The target is a nuclear transport factor 2 family protein from a Dehalococcoidia bacterium.

Target sequence: MSQDEDRIAMLRRLYEAFNRRDIDAVLPMLTEDIDWPNMMERTRAVGHDEVRAYWEYQFTQVSPNVEPVAFEIDEDRVLVAVHQVIRALDGSIRSNTHIAHAYAFDGPLIASMHVYANMDDAWAGED

Starting nanobody, numbered sequentially along the chain: DVQLVESGGGLVQPGGSLRLSCAASESTFSKNIMAWYRQGPGEQRELVAVIARSGIPNYADSVKGRFTISRDNAKNMVYLLMSNLRPEDTAVYYCNRWEGEPWGQGTQVTVSS

Predicted structure:
């Protein structure tokens, strides 16, 4: 498989694991110094411990489901069109949006992720 | 100034195949994720398949393994090859850019014995 195919396959597994709350399945896909968004506090989670703490806290507050719709390749980044449904813990829908994720890689592992309002912003926001 | 023309629908028996075509303007097509949607009687329009600018496809679970989306960037065309059709695939099929408006008239697919 090509590097792009491997990265897309990994991202599909990442979303599946996240949606079933399997944090232990996701962390090995991330570099030790992973830079991940903390959307609840508008800050960054850096490293496995901070990402785990953020996700564990998030799951006590809301029930997100994040489905990848389309994958685009931009040099060493993968951009993902995403359908995100956030439910309250009682099951009621809090939001239902289409957003974009941008993933940067260091070799086979994810080094950073950024969230954008849409795919056009993700394309423009490359760094 | 989006123009979308869907074609290729028709009446087919269960287990049959159809190939849908979508002609789009260059401005709609060339920089966009393209998609097929469908809307059955009394139902909401639902996403069926998408194809990235680069040609990477993604499918709804209900059609995975039976439908194939493709694009011809030189001709601004998107296709949906539907195989092993079932009565529940009966719908008006629409193409568009991802999250695009307005919609074309669609093409009717009817799967019935």
């Amino acid at each position: 498989m090509s590097q792009d195919e491997d990265r897309i396959a990994m991202l599909r597994r990442l979303y599946e694991a996240f949606n079933r709350r399997d944090i232990d399945a996701v962390l090995p896909m991330l570099t030790e110094d992973i830079d991940w968004p903390n959307m609840m506090e508008r800050t960054r989670a850096v490293g496995h411990d901070e990402v785990r703490a953020y996700w564990e806290y998030q799951f006590t507050q809301v029930s997100p489901n994040v489905e990848p719709v389309a994958f685009e390749i931009d040099e060493d980044r993968v951009l993902v069109a995403v359908h995100q449904v956030i439910r309250a813990l009682d099951g009621s829908i809090r939001s239902n949006t289409h957003i974009a994720h941008a993933y940067a890689f260091d070799g086979p592992l994810i080094a950073s992720m950024h969230v954008y309002a849409n795919m056009d912003d993700a394309w423009a926001g490359e760094d | 100034d989006v123009q979308l023309v869907e074609s290729g629908g028709g009446l087919v028996q269960p287990g049959g195949s159809l190939r849908l075509s979508c002609a789009a303007s260059e401005s709609t097509f060339s920089k966009n994720i393209m998609a097929w949607y469908r809307q059955g009687p009394g139902e909401q329009r639902e996403l069926v398949a998408v194809i990235a600018r680069s040609g990477i496809p993604n499918y709804a679970d209900s059609v995975k393994g039976r439908f194939t989306i493709s694009r011809d960037n030189a001709k601004n065309m998107v296709y949906l090859l539907m195989s092993n059709l079932r009565p529940e695939d009966t719908a008006v099929y629409y193409c568009n850019r991802w999250e695009g408006e307005p919609w074309g008239q669609g093409t009717q697919v009817t799967v019935s014995s």

All structures and binding effects described here are predicted by computer, not measured in a laboratory.

What happens when the nanobody's isoleucine 56 changes to valine and glutamate 99 to asparagine?

Result: The variant is predicted to bind much more weakly than the starting design, which remains the parent. In that design, Ile56 in CDR2 rests against the target's Ile8, and Glu99 in CDR3 hydrogen-bonds to the target's His98. Shorter side chains may fall short of these partners, but the variant has no reliable docking position to inspect.

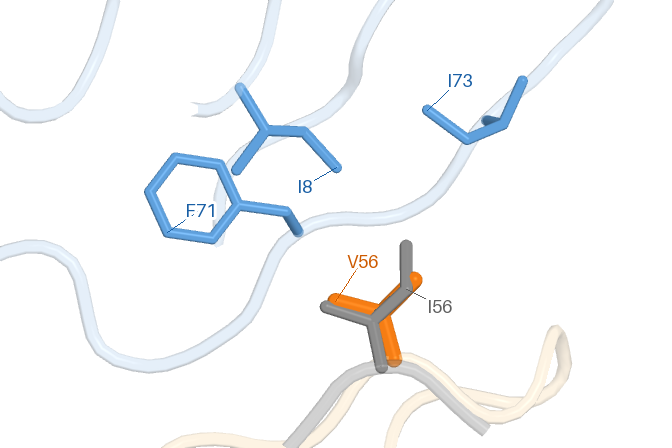
Isoleucine 56 to valine near the target's Ile8, Phe71 and Ile73, with the old side chain gray, the new one orange and target residues blue. Throughout, dashed lines are the polar contacts of just the one model drawn; a bond that most other predictions lack is treated as absent in the text.

How about asparagine 58 to aspartate with glutamate 99 to leucine?

Result: The predicted effect is negative, so the parent stays. Asp58 in CDR2 forms a salt bridge with the target's Arg12 but gives up asparagine's hydrogen bonds to the target backbone at Pro68 and Val69. Leu99 still touches the target's His98 but cannot hydrogen-bond to it. These losses may outweigh the new charge pair.

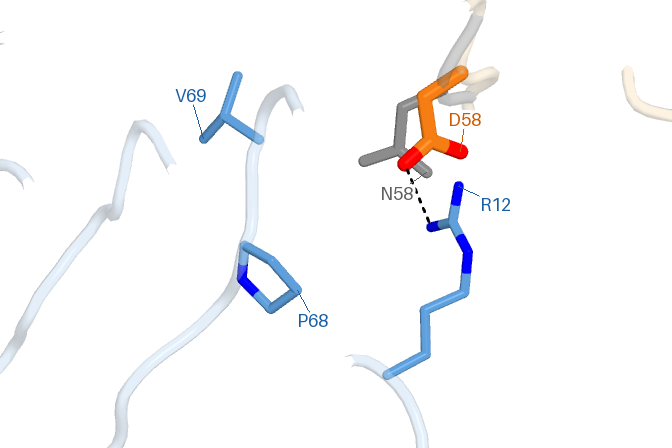
Asparagine 58 to aspartate, with the target's Arg12, Pro68 and Val69.

What does glutamate 99 to tryptophan do alone?

Result: It is predicted to boost binding, and the variant becomes the parent. Tryptophan keeps both the packing and the hydrogen bond with the target's His98. Elsewhere, the nanobody's Lys31 and Arg97 engage the target's helical Trp123 and Asp120, respectively, while its hold on Ile8 and Arg12 loosens. The benefit may come from this shift toward the helix.

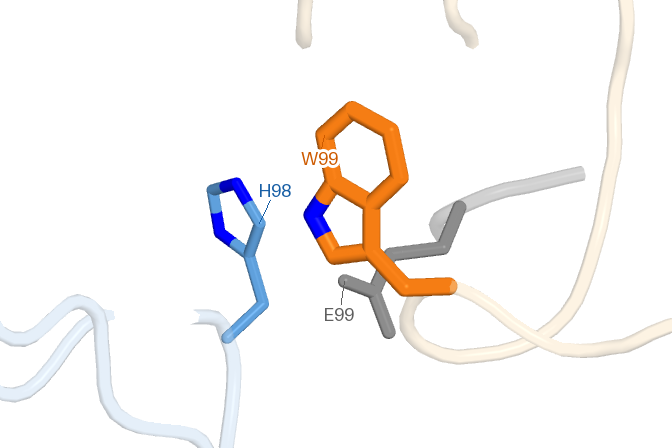
Glutamate 99 to tryptophan beside the target's His98.

What comes of isoleucine 33 to leucine with alanine 52 to glutamate?

Result: This variant scores above the parent in the predictions, and both substitutions are carried forward. Leu33 in CDR1 keeps a backbone hydrogen bond to the target's Glu72, though it loses isoleucine's packing. In CDR2, Ala52 only grazed the target, whereas Glu52 lies along the target strand at Ala70 and Phe71 and hydrogen-bonds to the Phe71 backbone. That added reach is a plausible source of the gain.

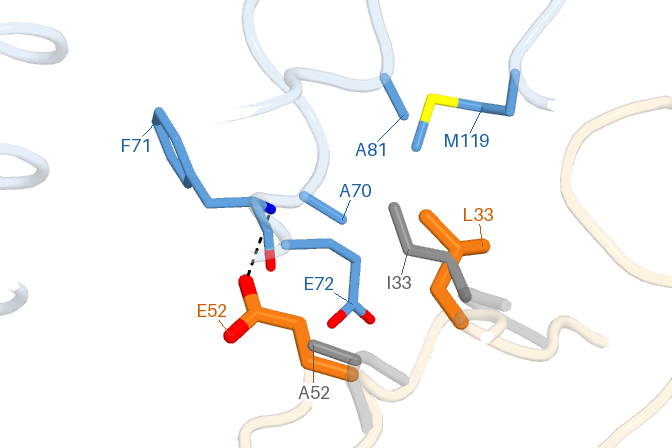
Isoleucine 33 to leucine and alanine 52 to glutamate, with the target's Ala70, Phe71, Glu72 and Met119.

How does leucine 33 to tyrosine fare alongside tryptophan 99 to leucine?

Result: The pair is predicted to be strongly deleterious and is dropped. No dependable complex emerges. Tyrosine may crowd the spot where Leu33 meets the target's Glu72, and Leu99 cannot supply tryptophan's hydrogen bond to the target's His98. Either could be responsible.

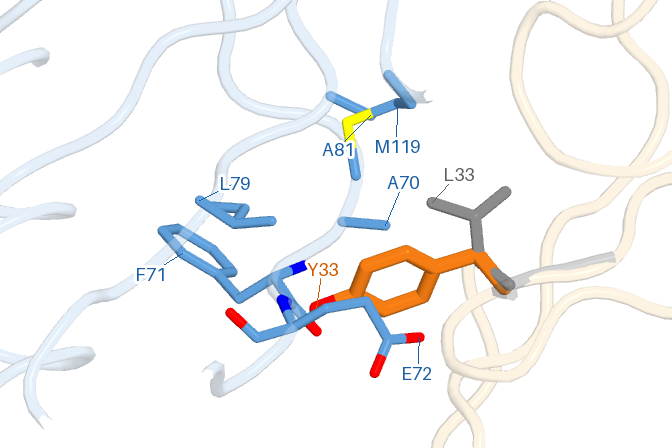
Leucine 33 to tyrosine, overlaid on the parent's pose near the target's Ala70, Glu72 and Met119.

What about tryptophan 99 to glutamate with glycine 100 to alanine?

Result: The variant is predicted to bind more tightly and takes over as parent. Glu99 lies against the target's His98 and Asn118, though without tryptophan's hydrogen bond. Ala100 in CDR3 reaches the target's Asp120, where glycine had no lasting contact. The nanobody's Trp98 also gains a backbone-to-backbone hydrogen bond with the target's Met119, which Leu33 now touches too. Since tryptophan earlier beat glutamate, the preference at 99 may depend on its neighbors.

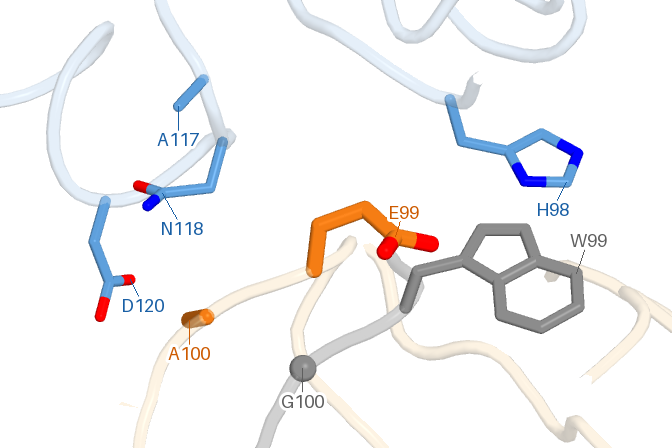
Tryptophan 99 to glutamate and glycine 100 to alanine, with the target's His98, Asn118 and Asp120.

What follows from lysine 31 to arginine with glutamate 52 to alanine?

Result: The predicted effect is strongly negative, and the parent is kept. The model cannot place this variant with confidence. Lys31 in CDR1 only brushed the target's Glu72 and Trp123, so the likelier cost is the removal of Glu52's hold on the target's Ala70 and Phe71.

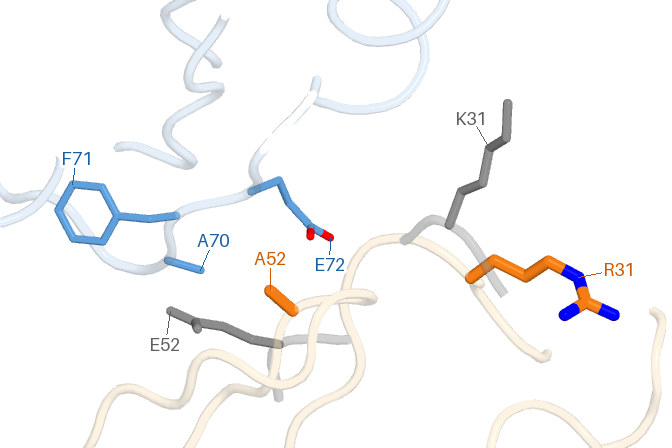
Glutamate 52 to alanine and lysine 31 to arginine, with the target's Ala70, Phe71 and Glu72.

What if asparagine 32 changes to arginine and leucine 33 to glycine?

Result: This is predicted to diminish binding sharply, and neither substitution is kept. In the parent, Asn32 in CDR1 hydrogen-bonds to the target's Trp123, while Leu33 spans the target's Glu72 and Met119. Arginine is much longer than asparagine, and glycine leaves nothing to fill leucine's space, which may explain why no trustworthy pose appears.

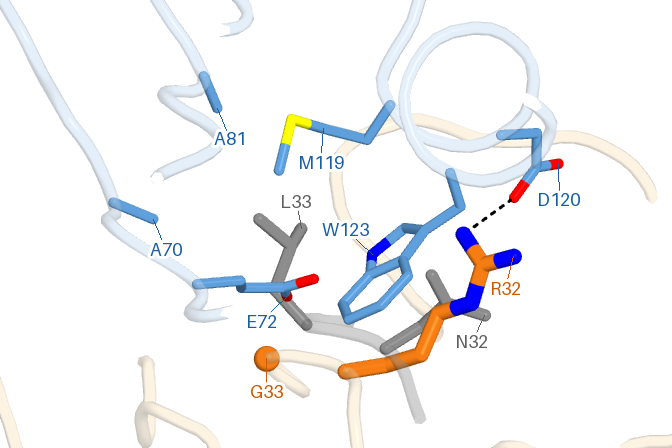
Asparagine 32 to arginine and leucine 33 to glycine, with the target's Glu72, Met119 and Trp123.

How does the design respond to asparagine 32 to serine with glutamate 52 to glycine?

Result: It scores far below the parent in the predictions and is set aside. Ser32 loses the hydrogen bond to the target's Trp123, and Gly52 merely skims the target's Glu72. The nanobody shifts, and its Leu33 parts from the target's Met119. New hydrogen bonds from its Ser54 to Glu72 apparently do not compensate.

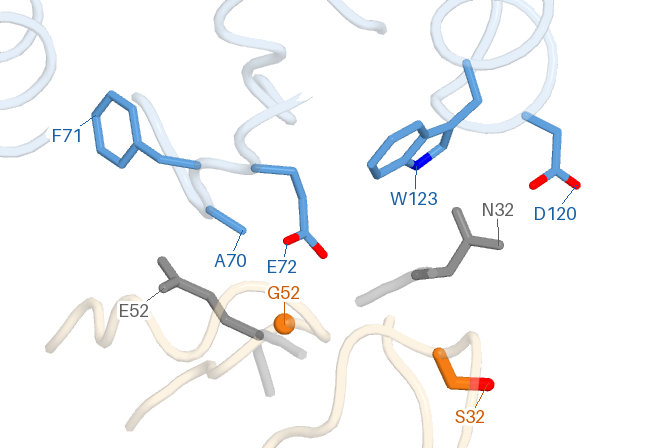
Glutamate 52 to glycine and asparagine 32 to serine, with the target's Ala70, Phe71, Glu72 and Trp123.

And asparagine 32 to methionine with glutamate 52 to serine?

Result: The variant is predicted to bind far more weakly, leaving the parent in place. Ser52 keeps the hydrogen bond to the target's Phe71 backbone and adds one to Glu72, but lacks glutamate's packing. Met32 finds no stable partner. The pose moves, separating the nanobody's Arg97 from the target's Asp120. Preserving the Phe71 bond seems insufficient here.

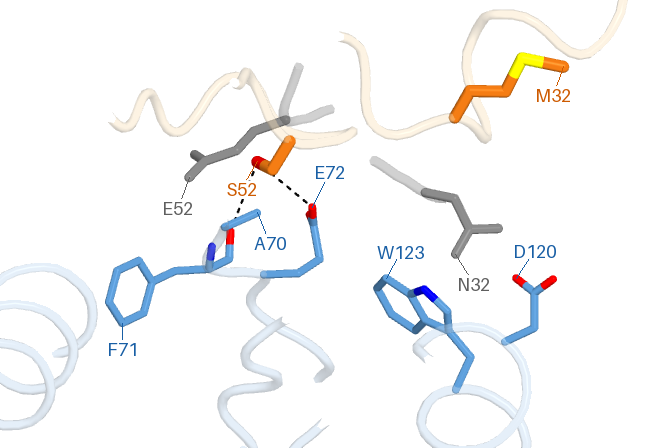
Glutamate 52 to serine and asparagine 32 to methionine, with the target's Phe71, Glu72, Asp120 and Trp123.

What is the effect of leucine 33 to phenylalanine with glutamate 99 to proline?

Result: The combination is predicted to be highly deleterious and is discarded. Its placement on the target is uncertain. An aromatic ring may not fit where Leu33 sits between the target's Glu72 and Met119. Proline restricts the backbone and could bend CDR3 away from the target's His98 and Asn118.

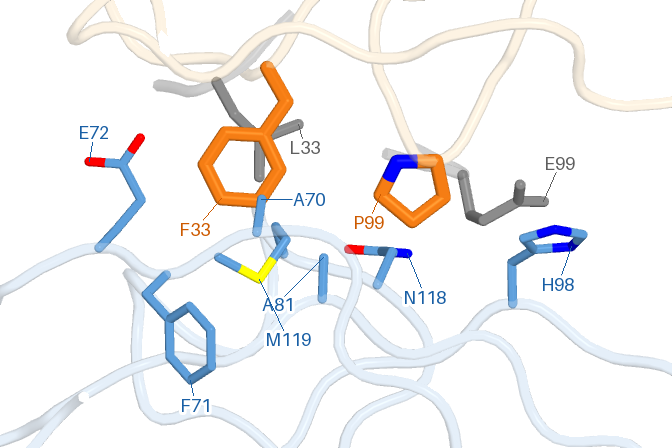
Leucine 33 to phenylalanine and glutamate 99 to proline, with the target's Glu72, His98, Asn118 and Met119.

Where does glutamate 52 to leucine with arginine 97 to tyrosine lead?

Result: Predicted binding is much weaker, so the parent stands. Leucine's side chain cannot hydrogen-bond to the target's Phe71 backbone, and uncharged tyrosine cannot replace the salt bridge from Arg97 in CDR3 to the target's Asp120. With no credible complex to examine, these remain likely causes only.

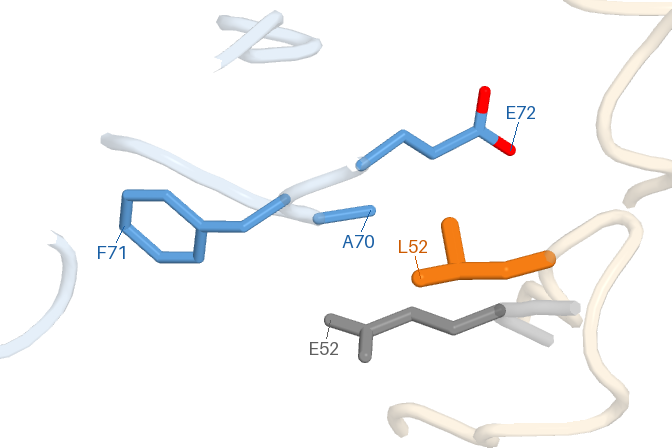
Glutamate 52 to leucine near the target's Ala70, Phe71 and Glu72.

What about glutamate 52 to arginine with tryptophan 98 to phenylalanine?

Result: The pair is predicted to diminish binding greatly and is not retained. The parent's Trp98 in CDR3 nestles among the target's Val69, Ala81, Val82, His98 and Met119, and hydrogen-bonds to the target's Ile99 backbone. Phenylalanine is smaller and lacks the ring NH, while Arg52 is longer than glutamate and opposite in charge. Either might account for the lack of a convincing pose.

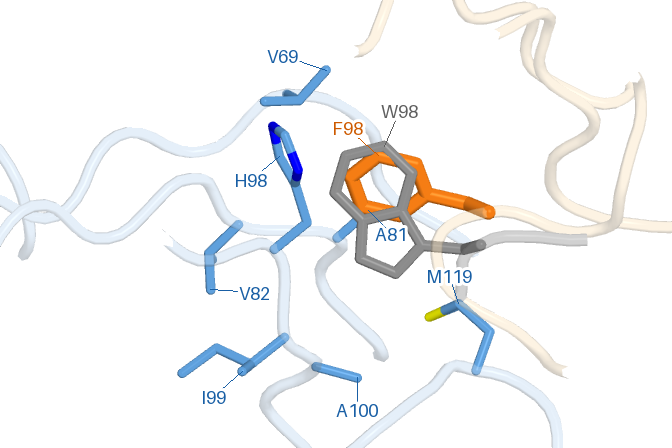
Tryptophan 98 to phenylalanine, overlaid on the parent's pose among the target's Val69, Ala81, Val82, His98, Ile99 and Met119.

How does tryptophan 98 to tyrosine perform with glutamate 99 to aspartate?

Result: The predicted effect is large and negative, and the parent is unchanged. Tyr98 touches the same target residues as tryptophan, but hydrogen-bonds to the backbone of Val82 instead of Ile99 and loses the backbone pairing with Met119. The shorter Asp99 no longer reaches the target's Asn118, and the nanobody's Ala100 leaves the target's Asp120. This suggests that CDR3 needs precise seating as well as an aromatic ring.

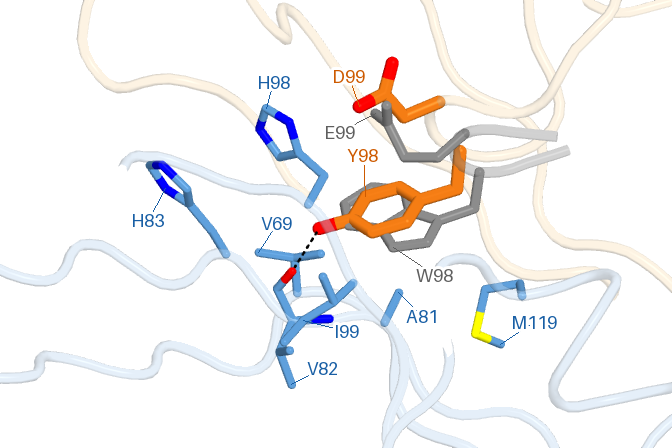
Tryptophan 98 to tyrosine and glutamate 99 to aspartate, with the target's Val82, His98, Ile99 and Met119.

What happens with glutamate 52 to phenylalanine and tryptophan 98 to proline?

Result: This variant is predicted to bind much more weakly and is passed over. Its binding position is unresolved. Proline would leave most of Trp98's site empty, and neither new side chain can hydrogen-bond to the target backbone as the old ones did at Phe71 and Ile99.

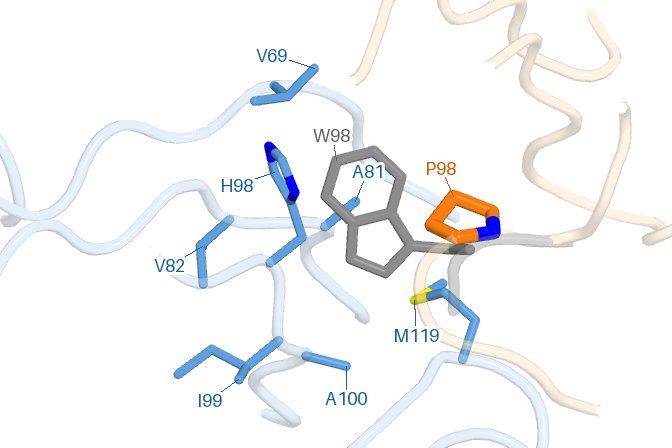
Tryptophan 98 to proline, overlaid on the parent's pose among the target's Val69, Ala81, Val82, His98, Ile99 and Met119.

What does glutamate 52 to alanine do by itself?

Result: It is predicted to be strongly deleterious, so Glu52 stays. Ala52 touches the target's Glu72 instead of Ala70 and Phe71. The nanobody regains its early contacts with the target's Ile8 and Arg12, but its Asn32 releases Trp123 and its Arg97 releases Asp120. Glu52 thus appears to help position the whole interface, and its loss alone could explain the earlier result with Arg31.

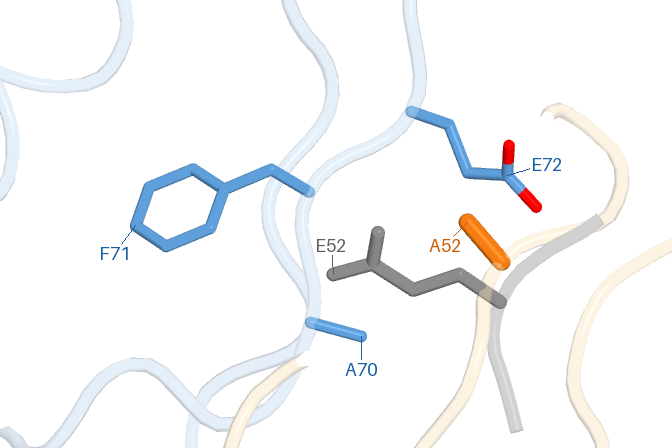
Glutamate 52 to alanine, with the target's Ala70, Phe71 and Glu72.

What does leucine 33 to tyrosine do by itself?

Result: The variant scores far below the parent in the predictions and is dropped. Leu33's fit against the target's Glu72 and Met119 gives way to no well-defined complex. This single substitution is enough for the decline, and together with the phenylalanine variant it suggests that an aromatic ring is too bulky here.

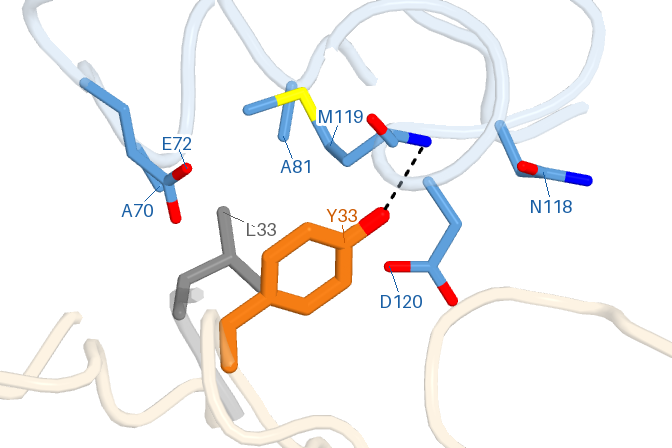
Leucine 33 to tyrosine near the target's Ala70, Glu72, Ala81 and Met119.

The best design overall carries isoleucine 33 to leucine, alanine 52 to glutamate and glycine 100 to alanine, with position 99 back at its original glutamate. It is predicted to bind far more tightly than the start, with a confidently modelled interface.

Final sequence: DVQLVESGGGLVQPGGSLRLSCAASESTFSKNLMAWYRQGPGEQRELVAVIERSGIPNYADSVKGRFTISRDNAKNMVYLLMSNLRPEDTAVYYCNRWEAEPWGQGTQVTVSS

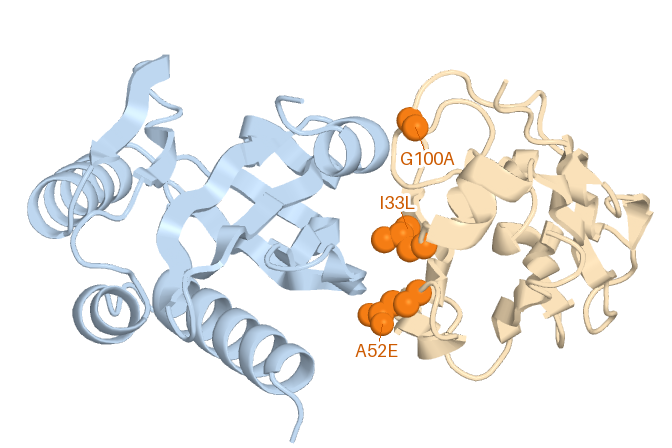
The final complex, with the target pale blue, the nanobody pale orange and side chains that differ from the start shown as orange spheres.

The predictions favor a binder that holds both the target strand from Val69 to Glu72 and the helix bearing Met119, Asp120 and Trp123. Along the strand, nanobody position 52 does best with glutamate, which combines packing with a hydrogen bond to the target backbone. The nanobody's Val50 and Asn58 cover the target's Val69, and its Arg53 pairs with the target's Glu72. Between strand and helix, the models prefer a medium-sized aliphatic residue such as leucine at 33 and tryptophan at 98.

Against the helix, the favored design has asparagine at 32 to hydrogen-bond with the target's Trp123, and a positive arginine at 97 and a small alanine at 100 to meet its Asp120. Position 99 accepts glutamate or tryptophan against the target's His98, depending on context.

The clearest things to avoid, each tested alone, are tyrosine at 33 and alanine in place of Glu52. Replacing Asn32, Arg97 or Trp98, or putting proline in CDR3, is also predicted to weaken binding, though that evidence comes only from paired substitutions.